User: An arginine on a helix of this target, an Rrf2 family protein from Slackia, lies where two helices of a 92-residue minibinder meet it. How do the proteins fit together?

Target: MQISTRFTLAVHSLLYIVRFSGDCRVTSKRVAASTGANPVVIRRLFCQLKDAGIIMVEPGVGGASVVKNYDEVTLLDVFRAVESTESNLFAFHDSPNSDCPIGGAIHKILDGELEAAQRALENRLRQTTLQDLLGRLPS

Starting binder: GREEKAERIDNEVDKEFQKDPNLGLWDLDYIMVLFLKFVAKGFSPEEIYEKMKKAHIEMLKNKKENLGIDITDEEIEEKAEKIAEKIKSLLQ

A model of the two together, with the target as the first chain:
Amino acid sequence: MQISTRFTLAVHSLLYIVRFSGDCRVTSKRVAASTGANPVVIRRLFCQLKDAGIIMVEPGVGGASVVKNYDEVTLLDVFRAVESTESNLFAFHDSPNSDCPIGGAIHKILDGELEAAQRALENRLRQTTLQDLLGRLPS
Amino acid sequence: GREEKAERIDNEVDKEFQKDPNLGLWDLDYIMVLFLKFVAKGFSPEEIYEKMKKAHIEMLKNKKENLGIDITDEEIEEKAEKIAEKIKSLLQ
């Protein structure tokens, strides 16, 4: 499964919400226009980000807003919000043949390497916050 | 699957919201985000109907009380029922 599209759309959406929520009511239509995605896709991302406690979506008064401090929302938080439990970098094939010396050993010899790669990804994403990215935007 | 139905439902509810002068795009975002949450939680069409009707009623009551929109309690009930029933029908 390609993970980059949902994640990058979510980050783009969050930056848009932070940048413009003070100036206008941020709707999925406005975010869609910025990202090039369909508003239905953006509403799905809003649902995931709301469920993770990152944004709120309000009727009447208008719009999406980020509810957490921007320096406390990491790229890992966003990744986990939109990439669910299938966030493992590698999928492992089911039921290797334990009667084969290789099949019987493959988990024992490979799992640690996959876990290390996964931890490296997560550690890198944990180091960057929304505040960091906001600081890189042109004025 | 349920995701293809959810996109169709979003489009149909959008059409209905555009007909209602008391509702805006941010109200559509609010209602549809709740709908997607209930679908993701695996609620049945009947459970989603009940939850969506309640949410829509609460939204319109708040607008009546706090924004002064000109709508009766009976009209609130009718509008919420129409949307909730449409959602349930399209899920089935």

Advisor: That arginine is target R43, which forms salt bridges with D10 in binder helix 1 and D29 in helix 2. Helix 2 also reaches target K29, C47 and the loop holding P59 and G60. All structures and effects on binding here are computed predictions, not measurements. Each mutant is compared with the reference, the best design so far.

User: What happens with D10W/W26N/D27W?

Advisor: This mutant underperforms badly in silico. In the reference, binder D10 pairs with target R43, while W26 and D27 in helix 2 hydrogen-bond to the backbone of target G60. The mutant cannot be placed reliably, so its contacts are unknown. Losing those polar links may matter, but no single substitution can be blamed.

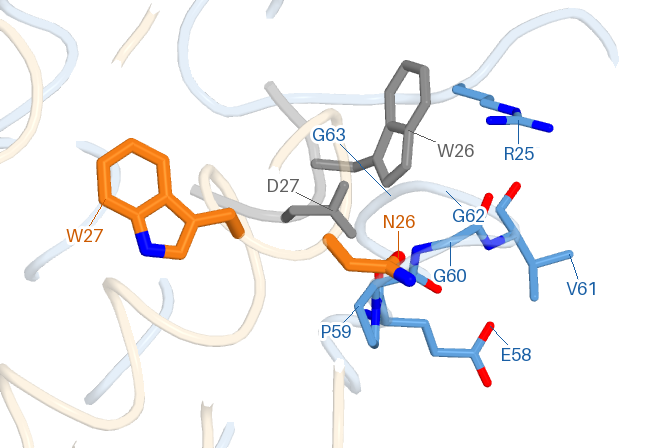
W26N/D27W overlaid on the reference pose near target R25, P59 and G60, with old side chains gray, new ones orange and target residues blue. In every panel, a dashed line is a polar contact in that particular model; the text follows the consensus of the predictions, so the two can differ.

User: And N11T/D29Y/M32L?

Advisor: The predicted effect is strongly negative. Binder N11 only grazes target V40, and M32 rests on target R43. Binder D29 both pairs with that arginine and hydrogen-bonds to target S28. Replacing this small acid with a bulky, uncharged ring is a plausible cause, though the substitutions come together and the new pose is uncertain.

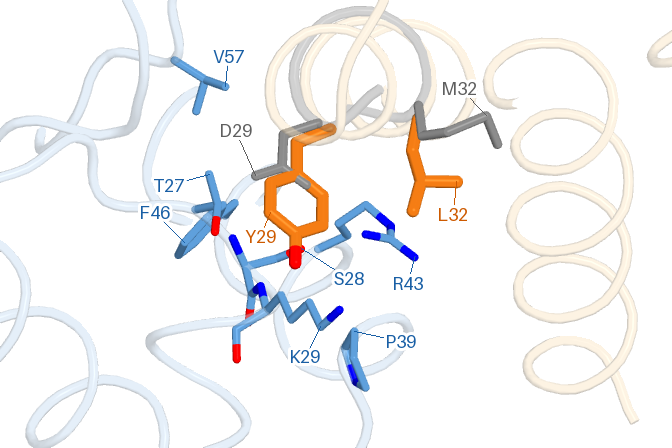
D29Y/M32L overlaid on the reference pose near target S28, K29 and R43.

User: What about M59F, in helix 3?

Advisor: It is predicted to be deleterious. The binder's methionine lies against target P59, and phenylalanine yields no dependable pose. A flexible chain may fit against the proline more easily than a rigid ring.

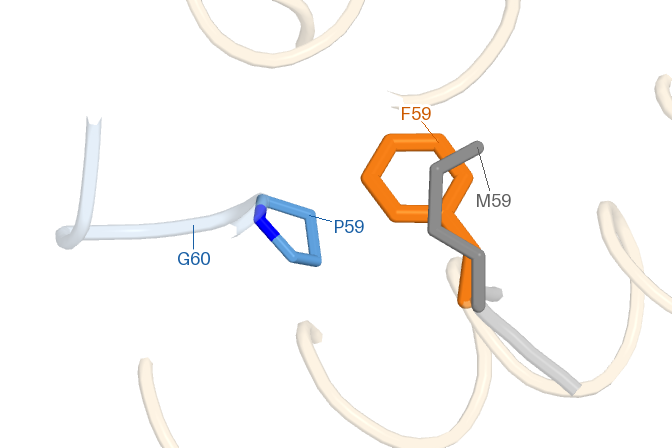
Binder M59F beside target P59 and G60.

User: How does Y30I/M32W/K37L fare?

Advisor: It underperforms by a wide margin in silico. Along binder helix 2, Y30 covers target V57 and P59, M32 meets target R43, and K37 skims target C47 and D51. A smaller side chain at 30 or a larger one at 32 could spoil the fit, but without a trustworthy pose the cause stays open.

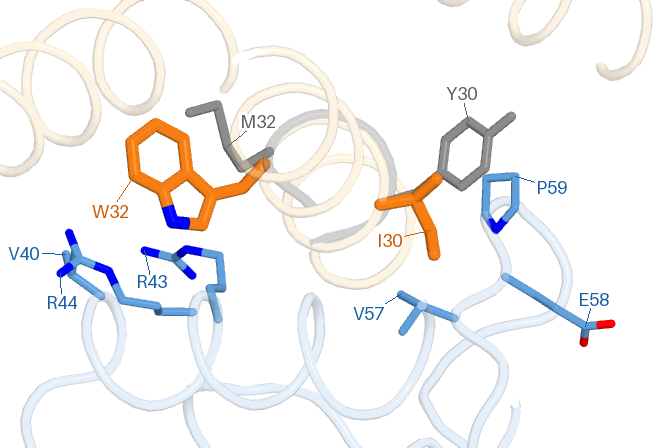
Y30I/M32W overlaid on the reference pose near target R43, V57 and P59.

User: What does K37E do alone?

Advisor: It outperforms the starting design in silico and becomes the reference. Where lysine hardly reaches the target, glutamate forms a salt bridge with target K50, and binder Y30 gains contact with target E58. Offering an acid to a nearby lysine probably helps in this background.

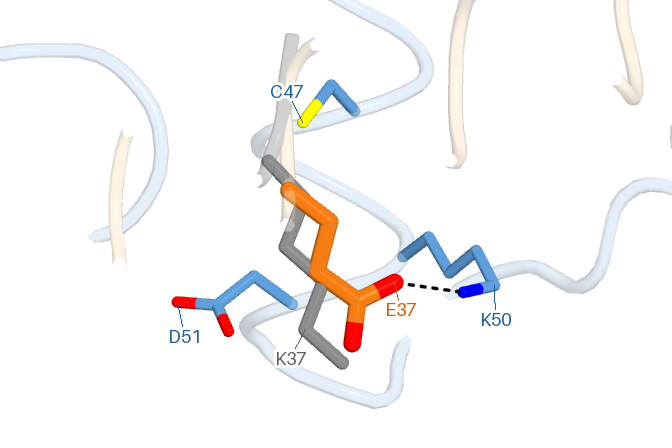
K37E beside target C47, K50 and D51.

User: And its neighbor, L36D?

Advisor: This is predicted to be strongly deleterious. Leucine lies against target R44 and C47, while aspartate keeps only C47. Farther away, binder W26 loses target P59 and its hydrogen bond to G60, though it gains G63, and binder Y30 loses target E58. Even beside an arginine, this position seems to need nonpolar bulk to seat the helix.

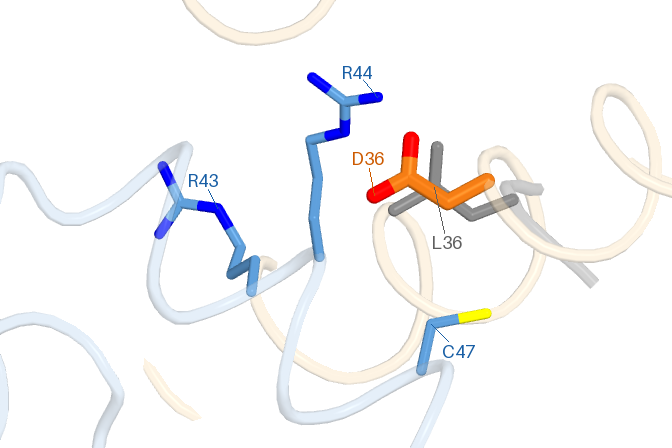
L36D beside target R43, R44 and C47.

User: What is the effect of D27L?

Advisor: The mutant falls far below the reference in silico. Binder D27 hydrogen-bonds to the backbone of target G60, which a leucine side chain cannot do. No reliable pose emerges, but the result suggests that this bond helps hold helix 2 against the loop.

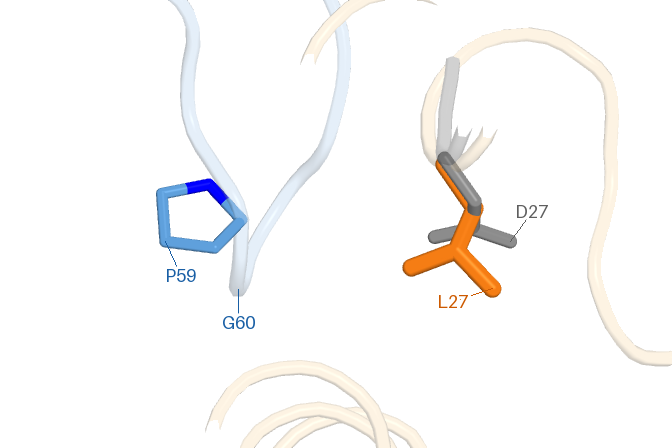
D27L beside target P59 and G60.

User: How about L25D?

Advisor: The predicted effect is strongly positive, and L25D joins K37E in the reference. Aspartate keeps leucine's contacts with target T27 and K29 and adds a salt bridge to K29. Binder E37 also settles against target K50, and binder L67 against target G60. The likely advantage is a matched charge with the existing contacts preserved.

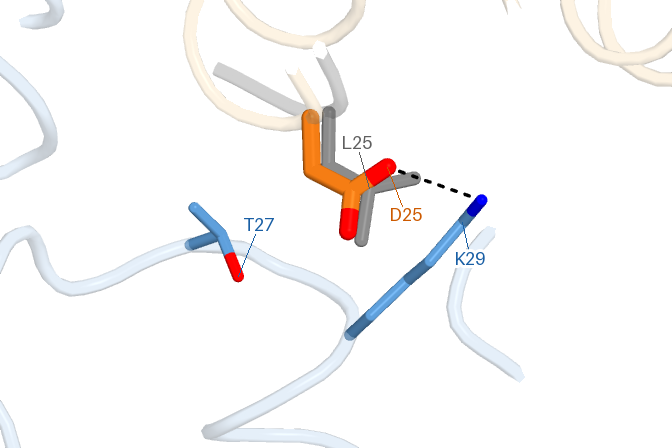
L25D beside target T27 and K29.

User: What does D29L give?

Advisor: It underperforms severely in silico. Binder D29 touches target T27, hydrogen-bonds to both the backbone and side chain of S28, and pairs with R43. Leucine is similar in shape but can supply neither those hydrogen bonds nor the charge, and its pose is unresolved. Together with the earlier mutant containing D29Y, this points to a need for the carboxylate.

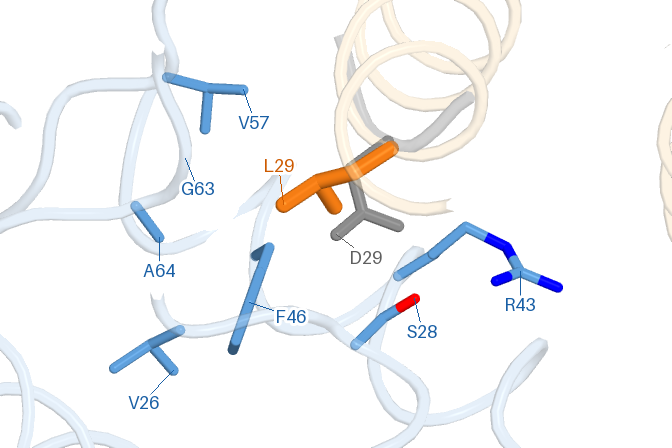
D29L among target S28, R43, F46 and V57.

User: And N11T/W26E/M32V?

Advisor: The combination is predicted to be beneficial, and all three substitutions enter the reference. Binder E26 keeps tryptophan's contacts with target R25, P59 and G60, giving up T27 and the G60 hydrogen bond while gaining a salt bridge to R25. Binder T11 still only brushes target V40, and V32 still meets target R43. Elsewhere, binder D14 gains a salt bridge to R43, while target R44 loses a backbone hydrogen bond with binder E3 and contact with binder L36. The new charge pairs may explain the gain, but no substitution is isolated.

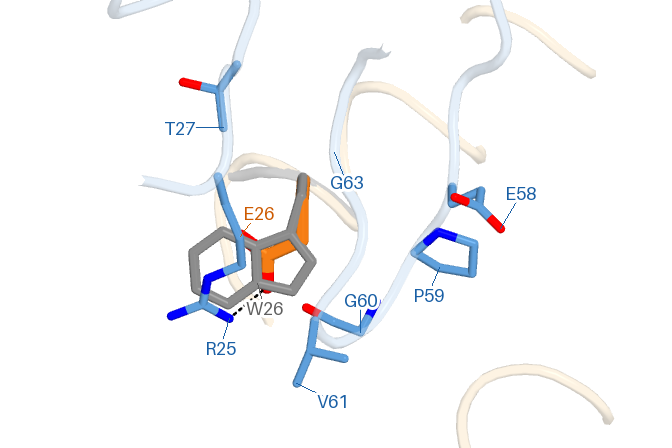
W26E beside target R25, P59 and G60.

User: What happens with E37S?

Advisor: It is predicted to be neutral, so E37 stays. The salt bridge to target K50 gives way to a hydrogen bond from serine to target D51. One polar contact may replace the other, or the bridge may matter little in this background.

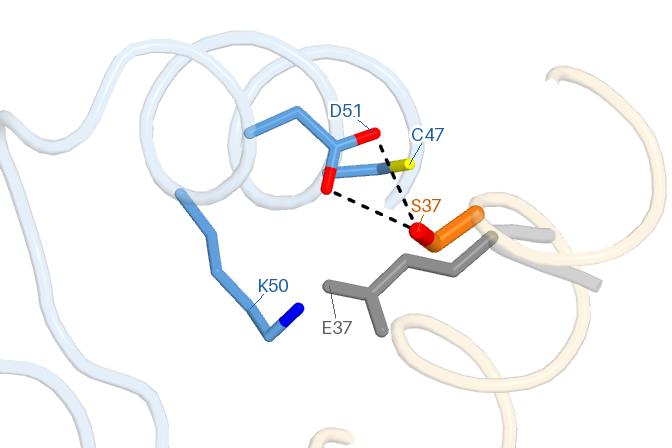
E37S beside target C47, K50 and D51.

User: And T11Y, in helix 1?

Advisor: The mutant is level with the reference in silico and is not kept. Threonine scarcely reaches target V40, and tyrosine finds no lasting contact. Binder D10 loses its packing against target R43 without evident cost. Position 11 appears peripheral.

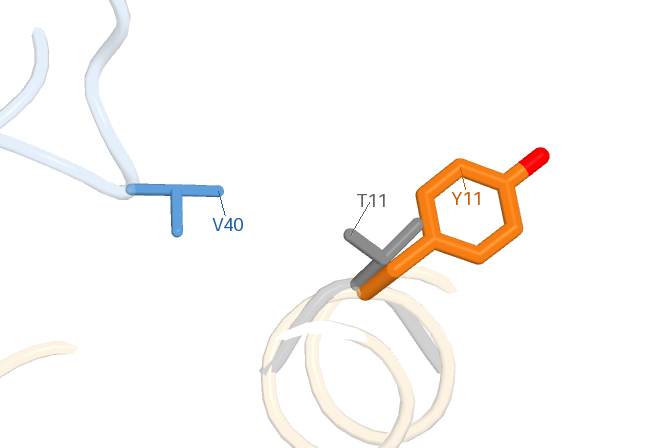
T11Y near target V40.

User: How does I9V/E26Q/E37K compare?

Advisor: Little change is predicted, and the reference stands. Binder position 9 makes no stable target contact with either residue. Binder Q26 exchanges the salt bridge to target R25 for a hydrogen bond to the G60 backbone, which may compensate. Binder K37 puts a positive charge near target K50. Given the earlier gain from K37E, the contacts do not explain why this is tolerated.

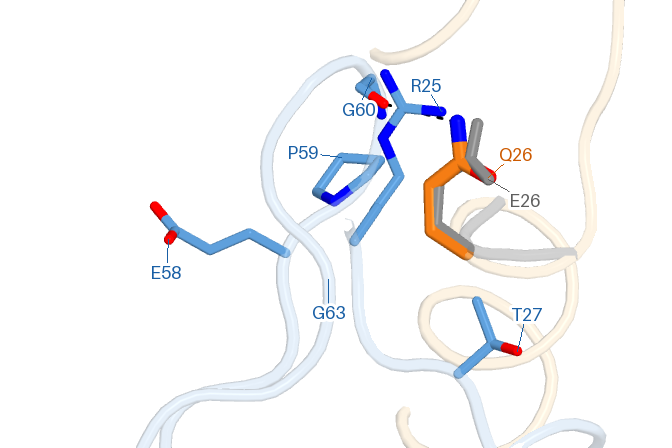
E26Q beside target R25, P59 and G60.

User: What about D25K?

Advisor: The predicted effect is large and negative. Aspartate lies against target T27 and pairs with K29, whereas lysine holds no steady contact. Salt bridges from binder E7, D14 and E26 to target R44, K29 and R25, respectively, also disappear. Repulsion from K29 plausibly shifts the binder, consistent with acid ranking above both leucine and lysine here.

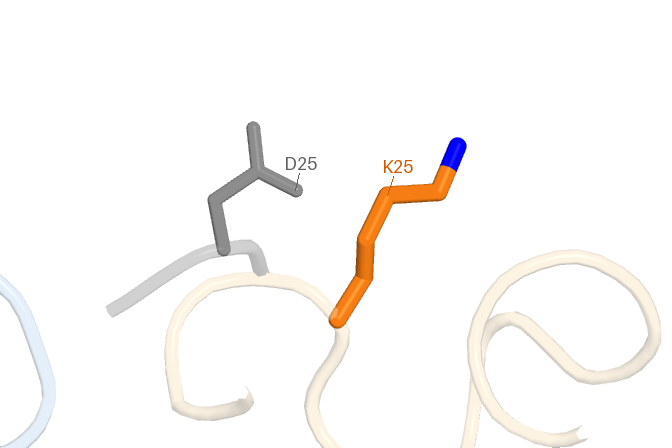
D25K with the reference binder overlaid on the new pose, and no target residue near enough to draw.

User: And R2E/E26Q/E37K?

Advisor: It performs about as well as the reference in silico and is not adopted. Neither residue at binder position 2 engages the target steadily. Again, binder Q26 trades the bridge to target R25 for a hydrogen bond to G60, and binder K37 sits near target K50. Target R44 loses its bridge to binder E3 but regains contact with binder L36. This supports some latitude at positions 26 and 37, at least when they change together.

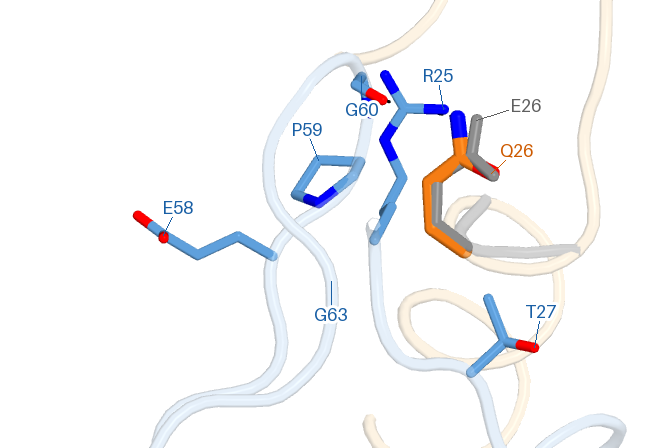
E26Q with target R25, T27, P59 and G60.

User: What does E7Q do?

Advisor: Its predicted effect is negligible, and E7 remains. Glutamine preserves this helix 1 contact with target V40 but drops the salt bridge to R44, while binder E37 ends up near the like charge of target D51. That bridge seems dispensable, perhaps because binder E3 also pairs with R44.

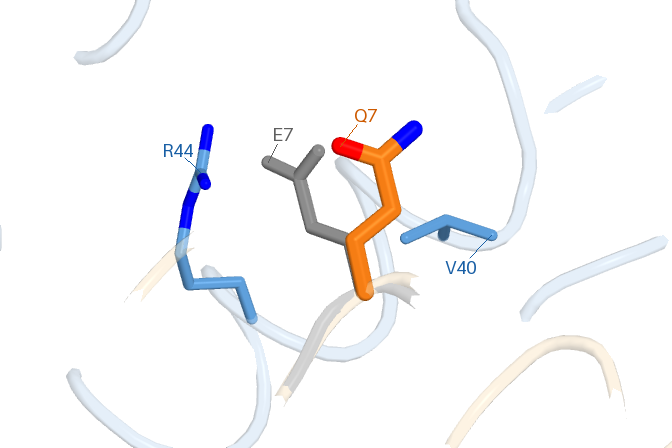
E7Q beside target V40 and R44.

User: How about S89E?

Advisor: It is predicted to be neutral and is not carried forward. Neither serine nor glutamate at this helix 4 position has a persistent target contact, which probably explains the indifference.

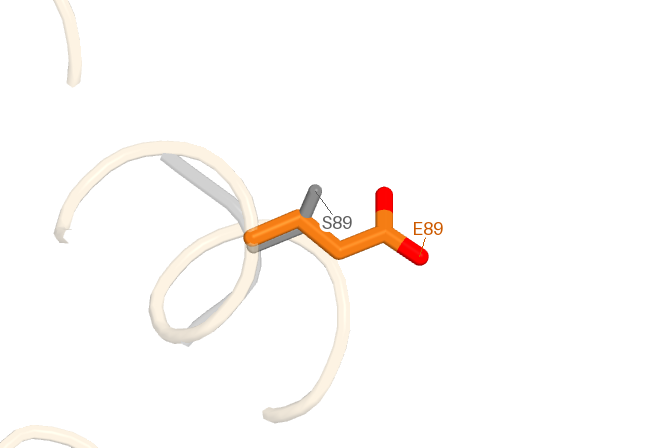
S89E, with no target residue near enough to draw.

User: Which design ranks best overall?

Advisor: The binder carrying N11T/L25D/W26E/M32V/K37E, which far outperforms the start in silico and has a confidently predicted interface.

Sequence: GREEKAERIDTEVDKEFQKDPNLGDEDLDYIVVLFLEFVAKGFSPEEIYEKMKKAHIEMLKNKKENLGIDITDEEIEEKAEKIAEKIKSLLQ

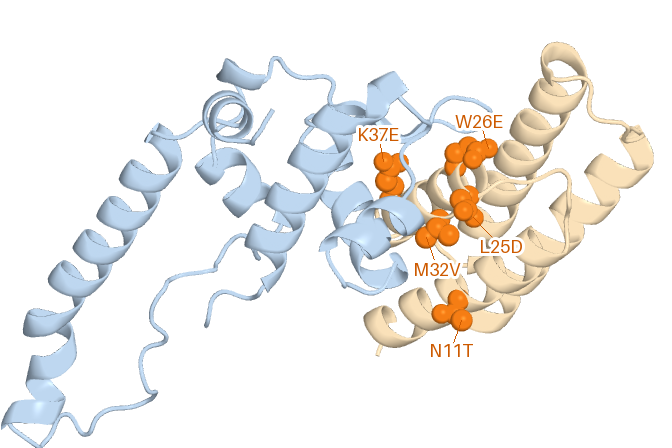
The whole final complex, with the target pale blue, the binder pale orange and side chains that differ from the start as orange spheres.

User: What does this target want from a binder?

Advisor: The predictions favor acids placed to meet its basic side chains and exposed backbone, mainly from binder helix 2. The clearest cases are aspartates at 25 for target K29, at 27 for the backbone of target G60, and at 29 for target S28 and R43. Binder helix 1 adds E3, E7, D10 and D14 opposite target R44, R43 and K29, although the charge at 7 appears optional.

They also favor nonpolar packing, with binder L36 against target C47 and binder M59 against target P59. Binder Y30, V32 and V33 add to that surface, but their separate contributions are untested. There is more freedom at binder position 26, where glutamate or glutamine serves, and at 37, where glutamate helps the starting design but serine later does as well.

The predictions argue against lysine at 25, leucine at 27 or 29, phenylalanine at 59 and aspartate at 36. Although the site is rich in positive charge, they favor an acid where it reaches a partner, and not at the expense of packing that seats the helix.